Side-chain substitutions in a minibinder directed at a DUF91 domain

A tyrosine on a strand near the C terminus was the most distinctive residue of the site examined on the target, a DUF91 domain-containing protein from Thermoprotei. It belonged to a largely nonpolar surface of strand residues, bordered by loops. The binder was a 94-residue miniprotein. All structures and binding outcomes described here were computed, not measured.

Target sequence: MLIETDRAVYVVEVKVKPRHEDMGRLLSKADVVAGHYPGLRVVPILTGVLIGADVRKYAELKGVEVYSY

Starting binder sequence: HKSYEVELKSPGGVRLKASLPPESPREFKLYLLALIGMFRHFIKKEPKIEGERKKFFKIYRNLKKELKNASPKEYPKVLKKISRAILEFLEALQ

Modelled complex:
Amino acid sequence: MLIETDRAVYVVEVKVKPRHEDMGRLLSKADVVAGHYPGLRVVPILTGVLIGADVRKYAELKGVEVYSY
Amino acid sequence: HKSYEVELKSPGGVRLKASLPPESPREFKLYLLALIGMFRHFIKKEPKIEGERKKFFKIYRNLKKELKNASPKEYPKVLKKISRAILEFLEALQ
């Protein structure tokens, strides 16, 4: 999911049970998006249902916002 | 050839594009639950929305109920309603 506002572009990876490879995919998408929207803050978001502690810690290390159901 | 399931634009210029959902009905429902959960967290975290927080929580509860009662044929419609709710929320912050 991609959401463009006047302040930021939100790049959302939606997965039921996110893994580290889903994080890699999200970060790669965020880099591409940053190239298309110079001057806007890019906010990568990982959202899911079953987010493990290891994936959550990795997201925090990389500055990715994490939301779970 | 469609690259997105939902594409929306608000009057204030917020644009939302939702990716193609999972093909499995079970995975699609869980995908929708994840998005509803994200919407709930947006409502809880945002200090600028305080005067409208009850409105958006009511929308959140209605989305949960609609998904619970929805058949798999209705999941694309539910995705559009969730996407519109997120769009409306972010529009309110501009």
């Amino acid at each position: 999911m991609l959401i463009e506002t006047d302040r930021a572009v939100y790049v959302v990876e939606v997965k039921v049970k996110p893994r580290h490879e889903d994080m890699g995919r999200l970060l790669s998408k965020a880099d591409v998006v940053a190239g298309h929207y110079p001057g806007l803050r890019v906010v990568p978001i990982l959202t899911g249902v079953l987010i493990g502690a290891d994936v959550r810690k990795y997201a925090e290390l990389k500055g990715v916002e994490v939301y779970s159901y | 050839h469609k690259s997105y399931e939902v594409e929306l634009k608000s009057p204030g210029g917020v644009r939302l594009k939702a990716s193609l959902p999972p093909e499995s009905p079970r995975e699609f429902k869980l995908y929708l639950l994840a998005l509803i959960g994200m919407f709930r967290h947006f409502i809880k975290k945002e200090p600028k929305i305080e005067g409208e927080r009850k409105k958006f929580f009511k929308i959140y509860r209605n989305l949960k109920k609609e998904l619970k009662n929805a058949s798999p044929k209705e999941y694309p419609k539910v995705l559009k309603k969730i996407s519109r709710a997120i769009l409306e929320f972010l529009e309110a912050l501009q």

In the starting model, the binder's second strand paired with the target's N-terminal strand, through backbone hydrogen bonds from R15 to target E4 and from K17 to target L2. The binder's first helix lay across the nonpolar surface and reached the tyrosine, target Y67, while its third helix met target I3 and T5. At each step, substitutions were made in the best design so far, termed the template. Residues belong to the binder unless marked as the target's.

The first step introduced A34E+G37Y+K48L, which the model suggested left affinity far lower than before. The variant could not be placed reliably on the target. In the template, A34 of the first helix had made a backbone hydrogen bond to target T47 and rested against target G48, G37 had grazed target Y69, and loop residue K48 had lain near the like charge of target R7. Larger side chains at 34 and 37 may have crowded the helix away, outweighing any relief of repulsion, although the effects could not be separated.

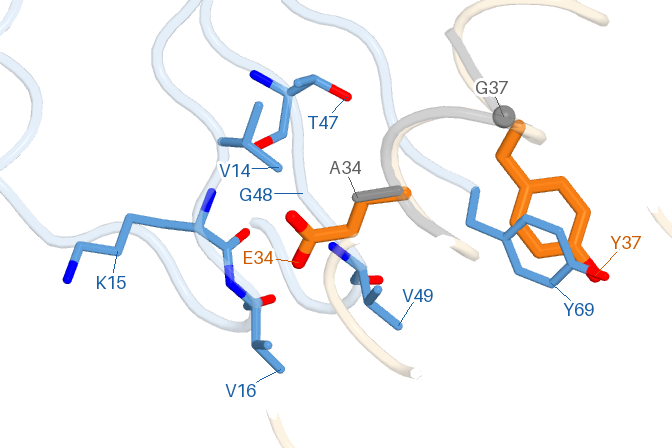
A34E and G37Y, laid onto the earlier design's pose near target T47, G48 and Y69, with old side chains gray, new ones orange and target residues blue. Only one of the repeated predictions is pictured each time, with dashes for its possible hydrogen bonds; the discussion ignores those that don't recur across predictions.

The L16M variant was expected to bind less tightly than the template. Leucine and methionine at this position on the second strand both lay against target M1 and I3, so no lost contact explained the decline. The branched, less flexible leucine may simply have fitted that spot better.

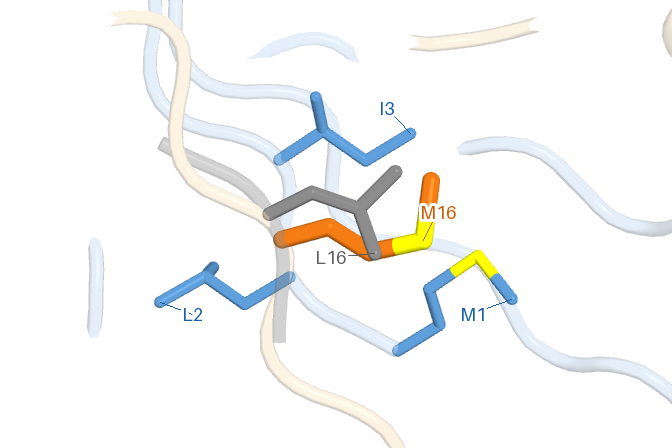
L16M beside target M1, L2 and I3.

With Y31Q present, the binder's hold on the target was predicted to tighten greatly. This first-helix position touched target V14 both before and after, and the contacts therefore did not account for the gain. One possibility was that the slimmer glutamine let the helix settle more comfortably than the aromatic ring had. The variant became the template.

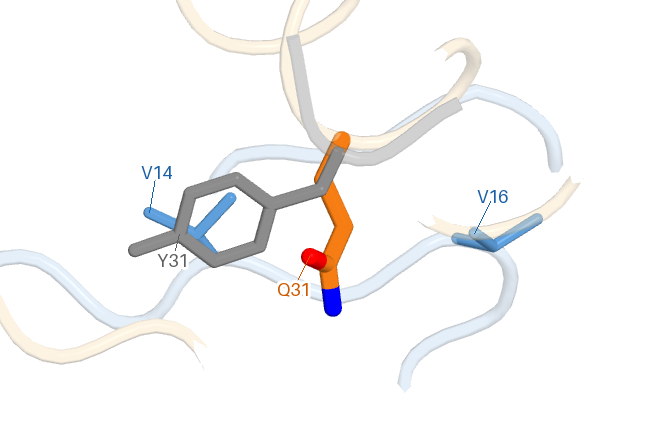
Y31Q beside target V14 and V16.

As for L20E+L33Y+L93M, the computed binding was far worse. L20, on the second strand, had lain against target V14, whereas glutamate found no stable partner. Position 33 still met target Y69, but position 93, in the third helix, exchanged a backbone hydrogen bond to target R7 for glancing contact with target R7 and Y10. The contact of L30 with target V49 and the bond from A34 to target T47 also disappeared. Placing a charge beside a nonpolar valine was a plausible cause, though it was not tested alone.

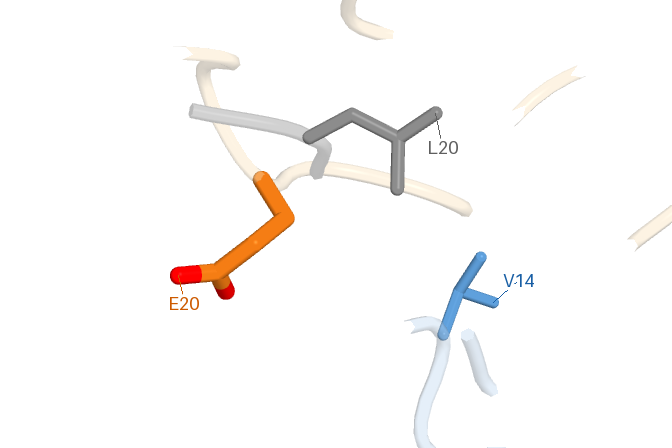
L20E beside target V14.

What L90F produced in the model was essentially unaltered binding. Phenylalanine occupied the same third-helix site as leucine, against target I3, T5 and Y10. I86 gained contact with target M1, while binder V14 lost contact with target T5. The site appeared to accept either hydrophobic side chain, and the template was retained.

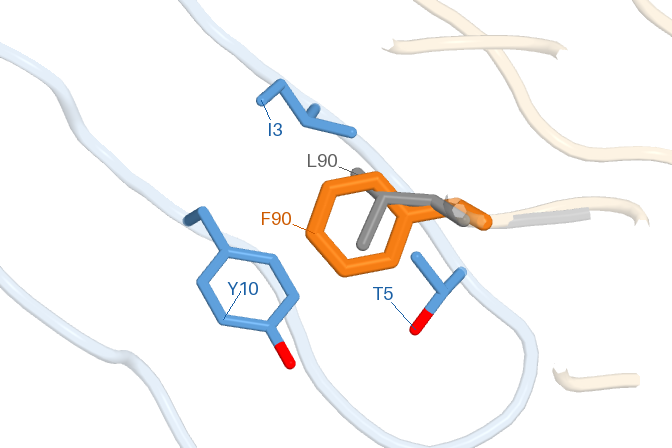
L90F among target I3, T5 and Y10.

H41Q was likely neutral for binding, according to the prediction. H41, in the first helix, had leaned on target Y67 and hydrogen-bonded to the backbone of target S68. Glutamine kept only the tyrosine contact. K45 also came to rest on that tyrosine, and A34 lost its bond to target T47. The substitution was not adopted at this step.

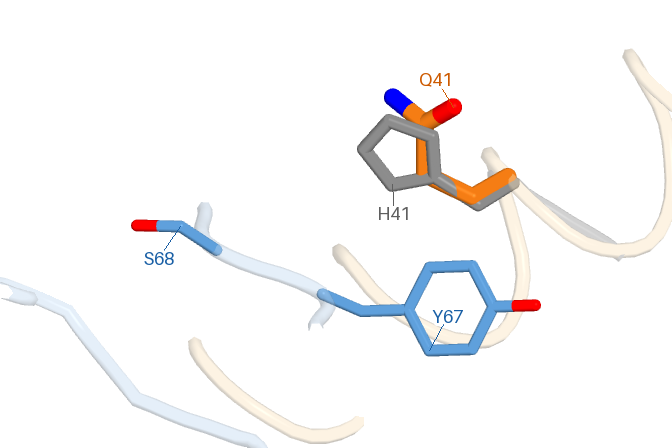
H41Q beside target Y67 and S68.

The model suggested that H41N likewise left affinity about where it was. The shorter amide still reached target Y67 without bonding to target S68, and K45 again joined it at the ring. Together, the two variants implied that the histidine's hydrogen bond was dispensable, or was offset by the added lysine contact.

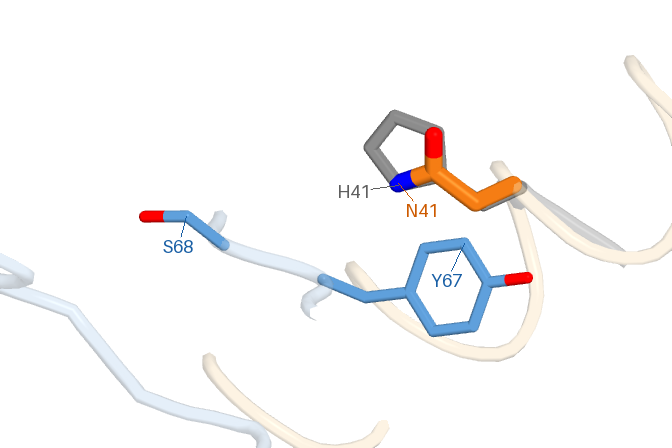
H41N beside target Y67 and S68.

The R15K+A34I+I86F variant was expected to bind far less tightly than the template. K15 preserved the strand pairing with target E4, and F86, in the third helix, met target M1 where isoleucine had only brushed target I3. I34 touched target V14, V16, T47, G48 and V49 but lacked alanine's backbone hydrogen bond. Also lost were the contacts of L30 with target V49 and of L90 with target Y10, and the bond from Q94 to the target D6 backbone. Added bulk may have propped the interface apart, so that wider local contact came at the expense of the overall fit.

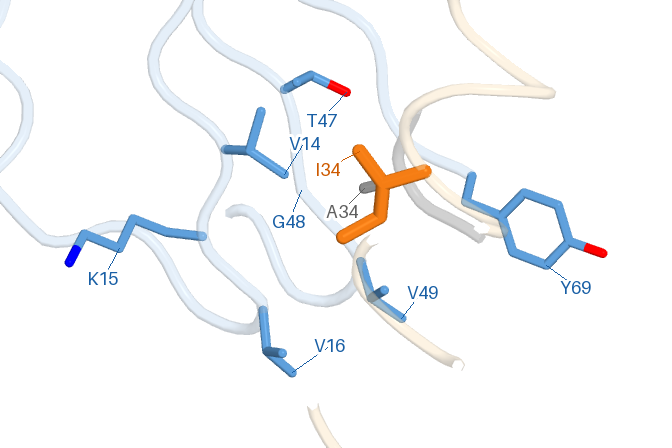
A34I among target V14, V16, T47, G48 and V49.

With K17E+A18E+Q31I in place, the predicted hold loosened sharply, and no trustworthy arrangement of the complex emerged. K17 had paired with the backbone of target L2, A18 had rested on target M1, and Q31 on target V14. A glutamate facing methionine could have disrupted the strand pairing, but the loss of the favorable glutamine at 31 was also a candidate.

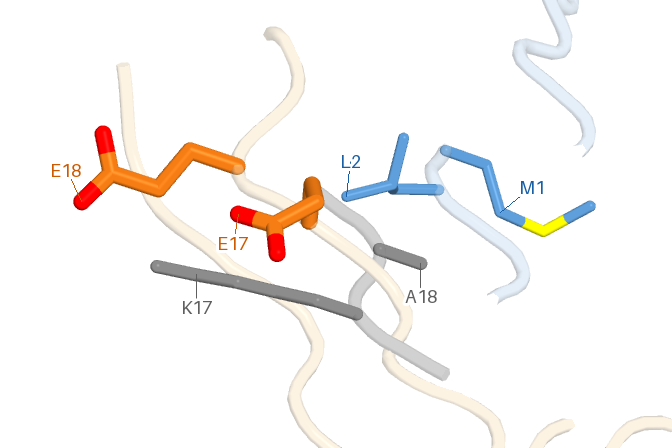
K17E and A18E beside target M1 and L2.

In the case of L35K+K64M+Q94D, modelled binding was far worse, again without a dependable binding geometry. L35, in the first helix, had bridged target M1 and V14. K64, in the second helix, had scarcely reached target Y69, and the terminal Q94 had touched target D6 and bonded to its backbone. Lysine would have put a charge between nonpolar residues, and aspartate would have faced another aspartate. Either could have contributed.

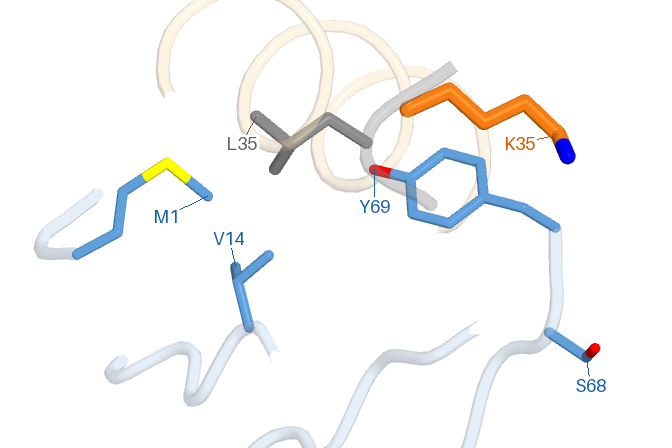
L35K shown with target M1, V14, S68 and Y69.

R15H produced no appreciable change in predicted binding. Histidine gave up the arginine's packing against target E4 but kept the hydrogen bond between the backbones. This suggested that the position served mainly through strand pairing, which depends little on a particular side chain. The template stayed as it was.

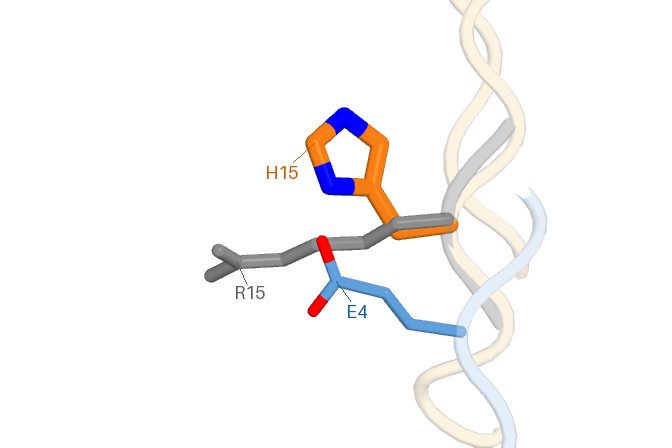
R15H beside target E4.

H41Q+L90F+L93M was computed to be beneficial relative to the template. Q41 stayed against target Y67 without the bond to target S68, and F90 retained target I3, T5 and Y10. M93 lost the backbone bond to target R7 and only skimmed target Y10. I86 gained target M1, whereas binder V14 lost target T5 and L30 lost target V49. These contacts offered no clear explanation. H41Q and L90F had each been neutral and L93M was never tried alone, so the gain could be assigned only to the combination, which became the template.

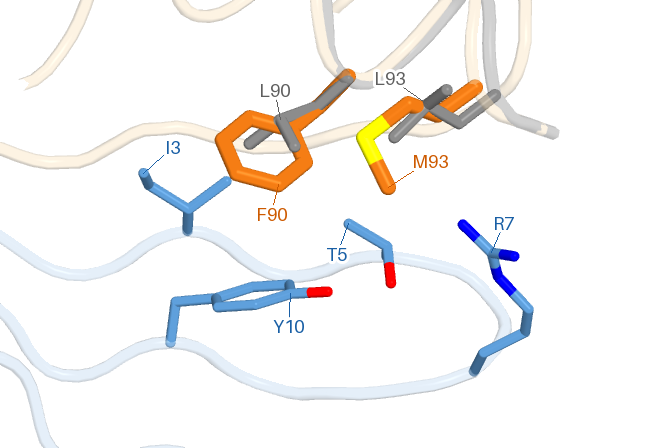
L90F and L93M beside target I3, T5, R7 and Y10.

The model suggested that F42M left affinity roughly unchanged. F42, in the first helix, had spanned target I45 and Y67, while methionine reached only the tyrosine. An aromatic ring thus seemed unnecessary here when another nonpolar side chain covered target Y67. Phenylalanine was kept.

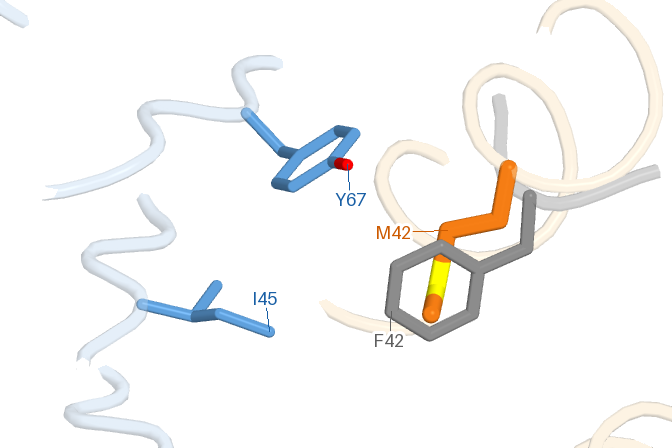
F42M beside target I45 and Y67.

The R26Q variant was expected to bind about as well as the template. Neither residue at this first-helix position made lasting contact with the target, which probably explained why removing the charge mattered little. It was not carried forward.

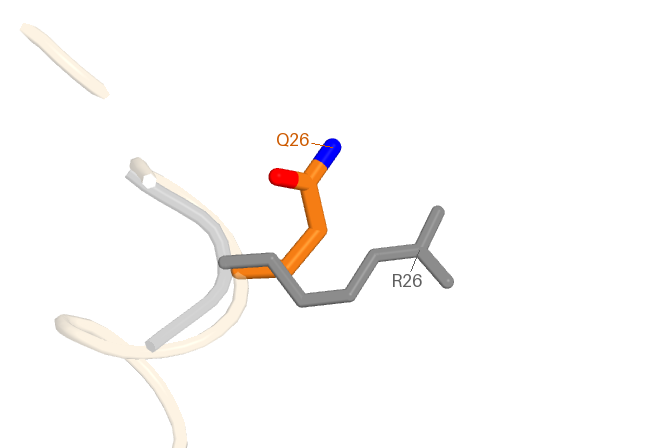
R26Q, with no target residue close enough to be drawn.

With K9E+A18S+K64L present, the binder's hold was predicted to remain much the same. Position 9, on the first strand, stayed clear of the target. S18 lay against target M1 as alanine had, and L64 made fuller contact with target Y69 than lysine. Position 18 apparently tolerated a small polar residue, although opposing effects might have cancelled. None of these substitutions was retained.

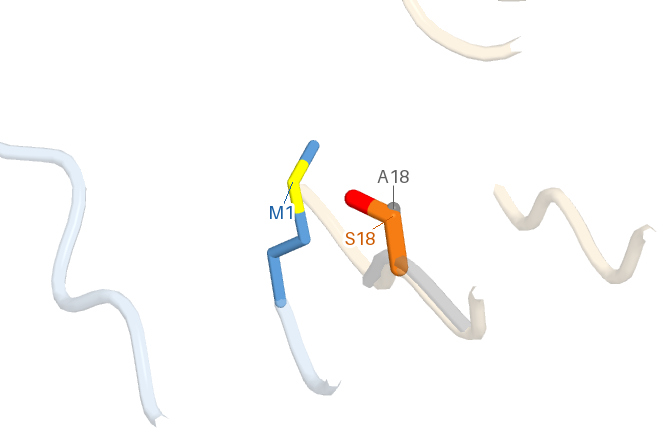
A18S beside target M1.

For K17R+L20N+A34R, the computed binding was far worse. R17 maintained the backbone pairing with target L2, but N20 let go of target V14. R34 reached target V14, V49 and Y69 in place of alanine's contacts with target T47 and G48. Binder V14 regained target T5, yet A18 parted from target M1, L33 from target Y69, and M38 from target Y67. The pattern was consistent with a long side chain displacing the helix, with the loss of leucine at 20 as a second possible cause.

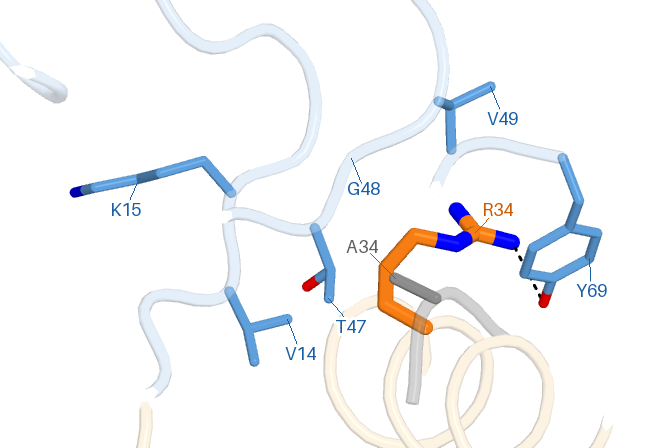
A34R among target V14, T47, G48, V49 and Y69.

What L33F+M38E+F90I produced was much weaker predicted binding, with no credible placement on the target. L33 had rested on target Y69, and F90 on target I3, T5 and Y10. M38 had extended from the first helix to target V12, T47 and Y67. Burying a carboxylate in that largely nonpolar hollow seemed the likeliest penalty, since the other substitutions remained hydrophobic, but it was not isolated.

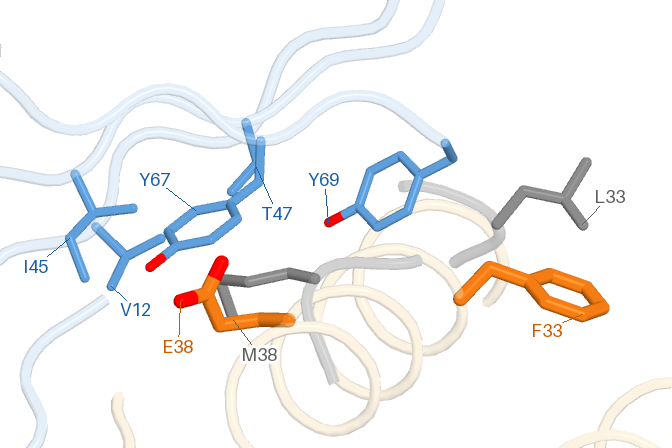
M38E and L33F beside target V12, I45, T47, Y67 and Y69.

E91D was predicted to be neutral relative to the template. This third-helix position had no persistent target contact with either acid, so shortening the side chain presumably left the interface undisturbed. The template was unchanged.

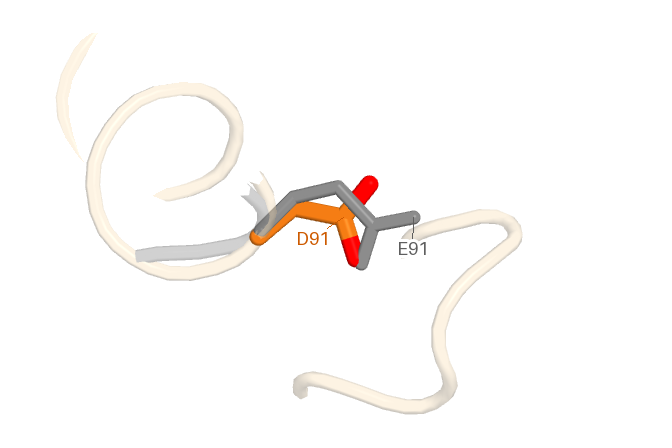
E91D, with no target residue near enough to be shown.

The best design overall carried Y31Q+H41Q+L90F+L93M. It was predicted to bind far better than the starting design, and its interface was modelled with confidence.

Final binder sequence: HKSYEVELKSPGGVRLKASLPPESPREFKLQLLALIGMFRQFIKKEPKIEGERKKFFKIYRNLKKELKNASPKEYPKVLKKISRAILEFFEAMQ

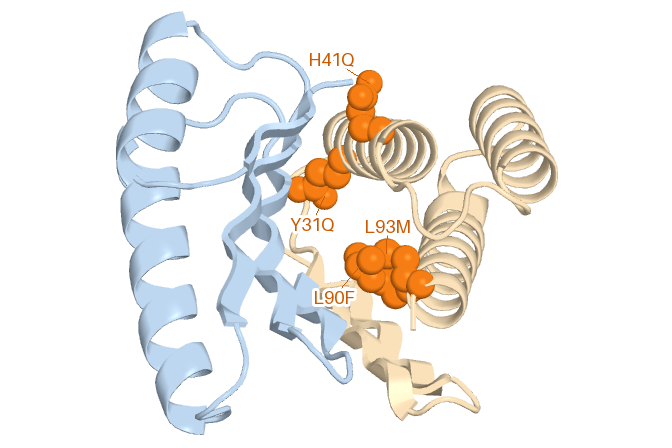
The whole final complex, with the target pale blue, the binder pale orange and side chains that differ from the start as orange spheres.

Taken together, the predictions favored a binder that paired a strand with target L2 and E4 and covered the adjoining surface with closely fitted, mostly nonpolar side chains. On the strand, position 15 accepted arginine or histidine, leucine was preferred to methionine at 16 against target M1 and I3, and a small residue suited 18. The best design kept L20 and L35 against target V14, M38 against target V12, T47 and Y67, and A34 close to target T47 and G48. At 31, glutamine was strongly favored over tyrosine. There was more latitude beside target Y67, where 41 took histidine or either amide and 42 took phenylalanine or methionine. Position 90 accepted leucine or phenylalanine against target I3, T5 and Y10, with phenylalanine favored in company with Q41 and M93.

The predictions argued against enlarging position 34, placing a polar residue at 20, or introducing charge at 18, 35 or 38, although each of these cautions rested on variants with several substitutions. Additional contacts did not by themselves improve predicted binding, and the single substitutions away from the interface offered no advantage.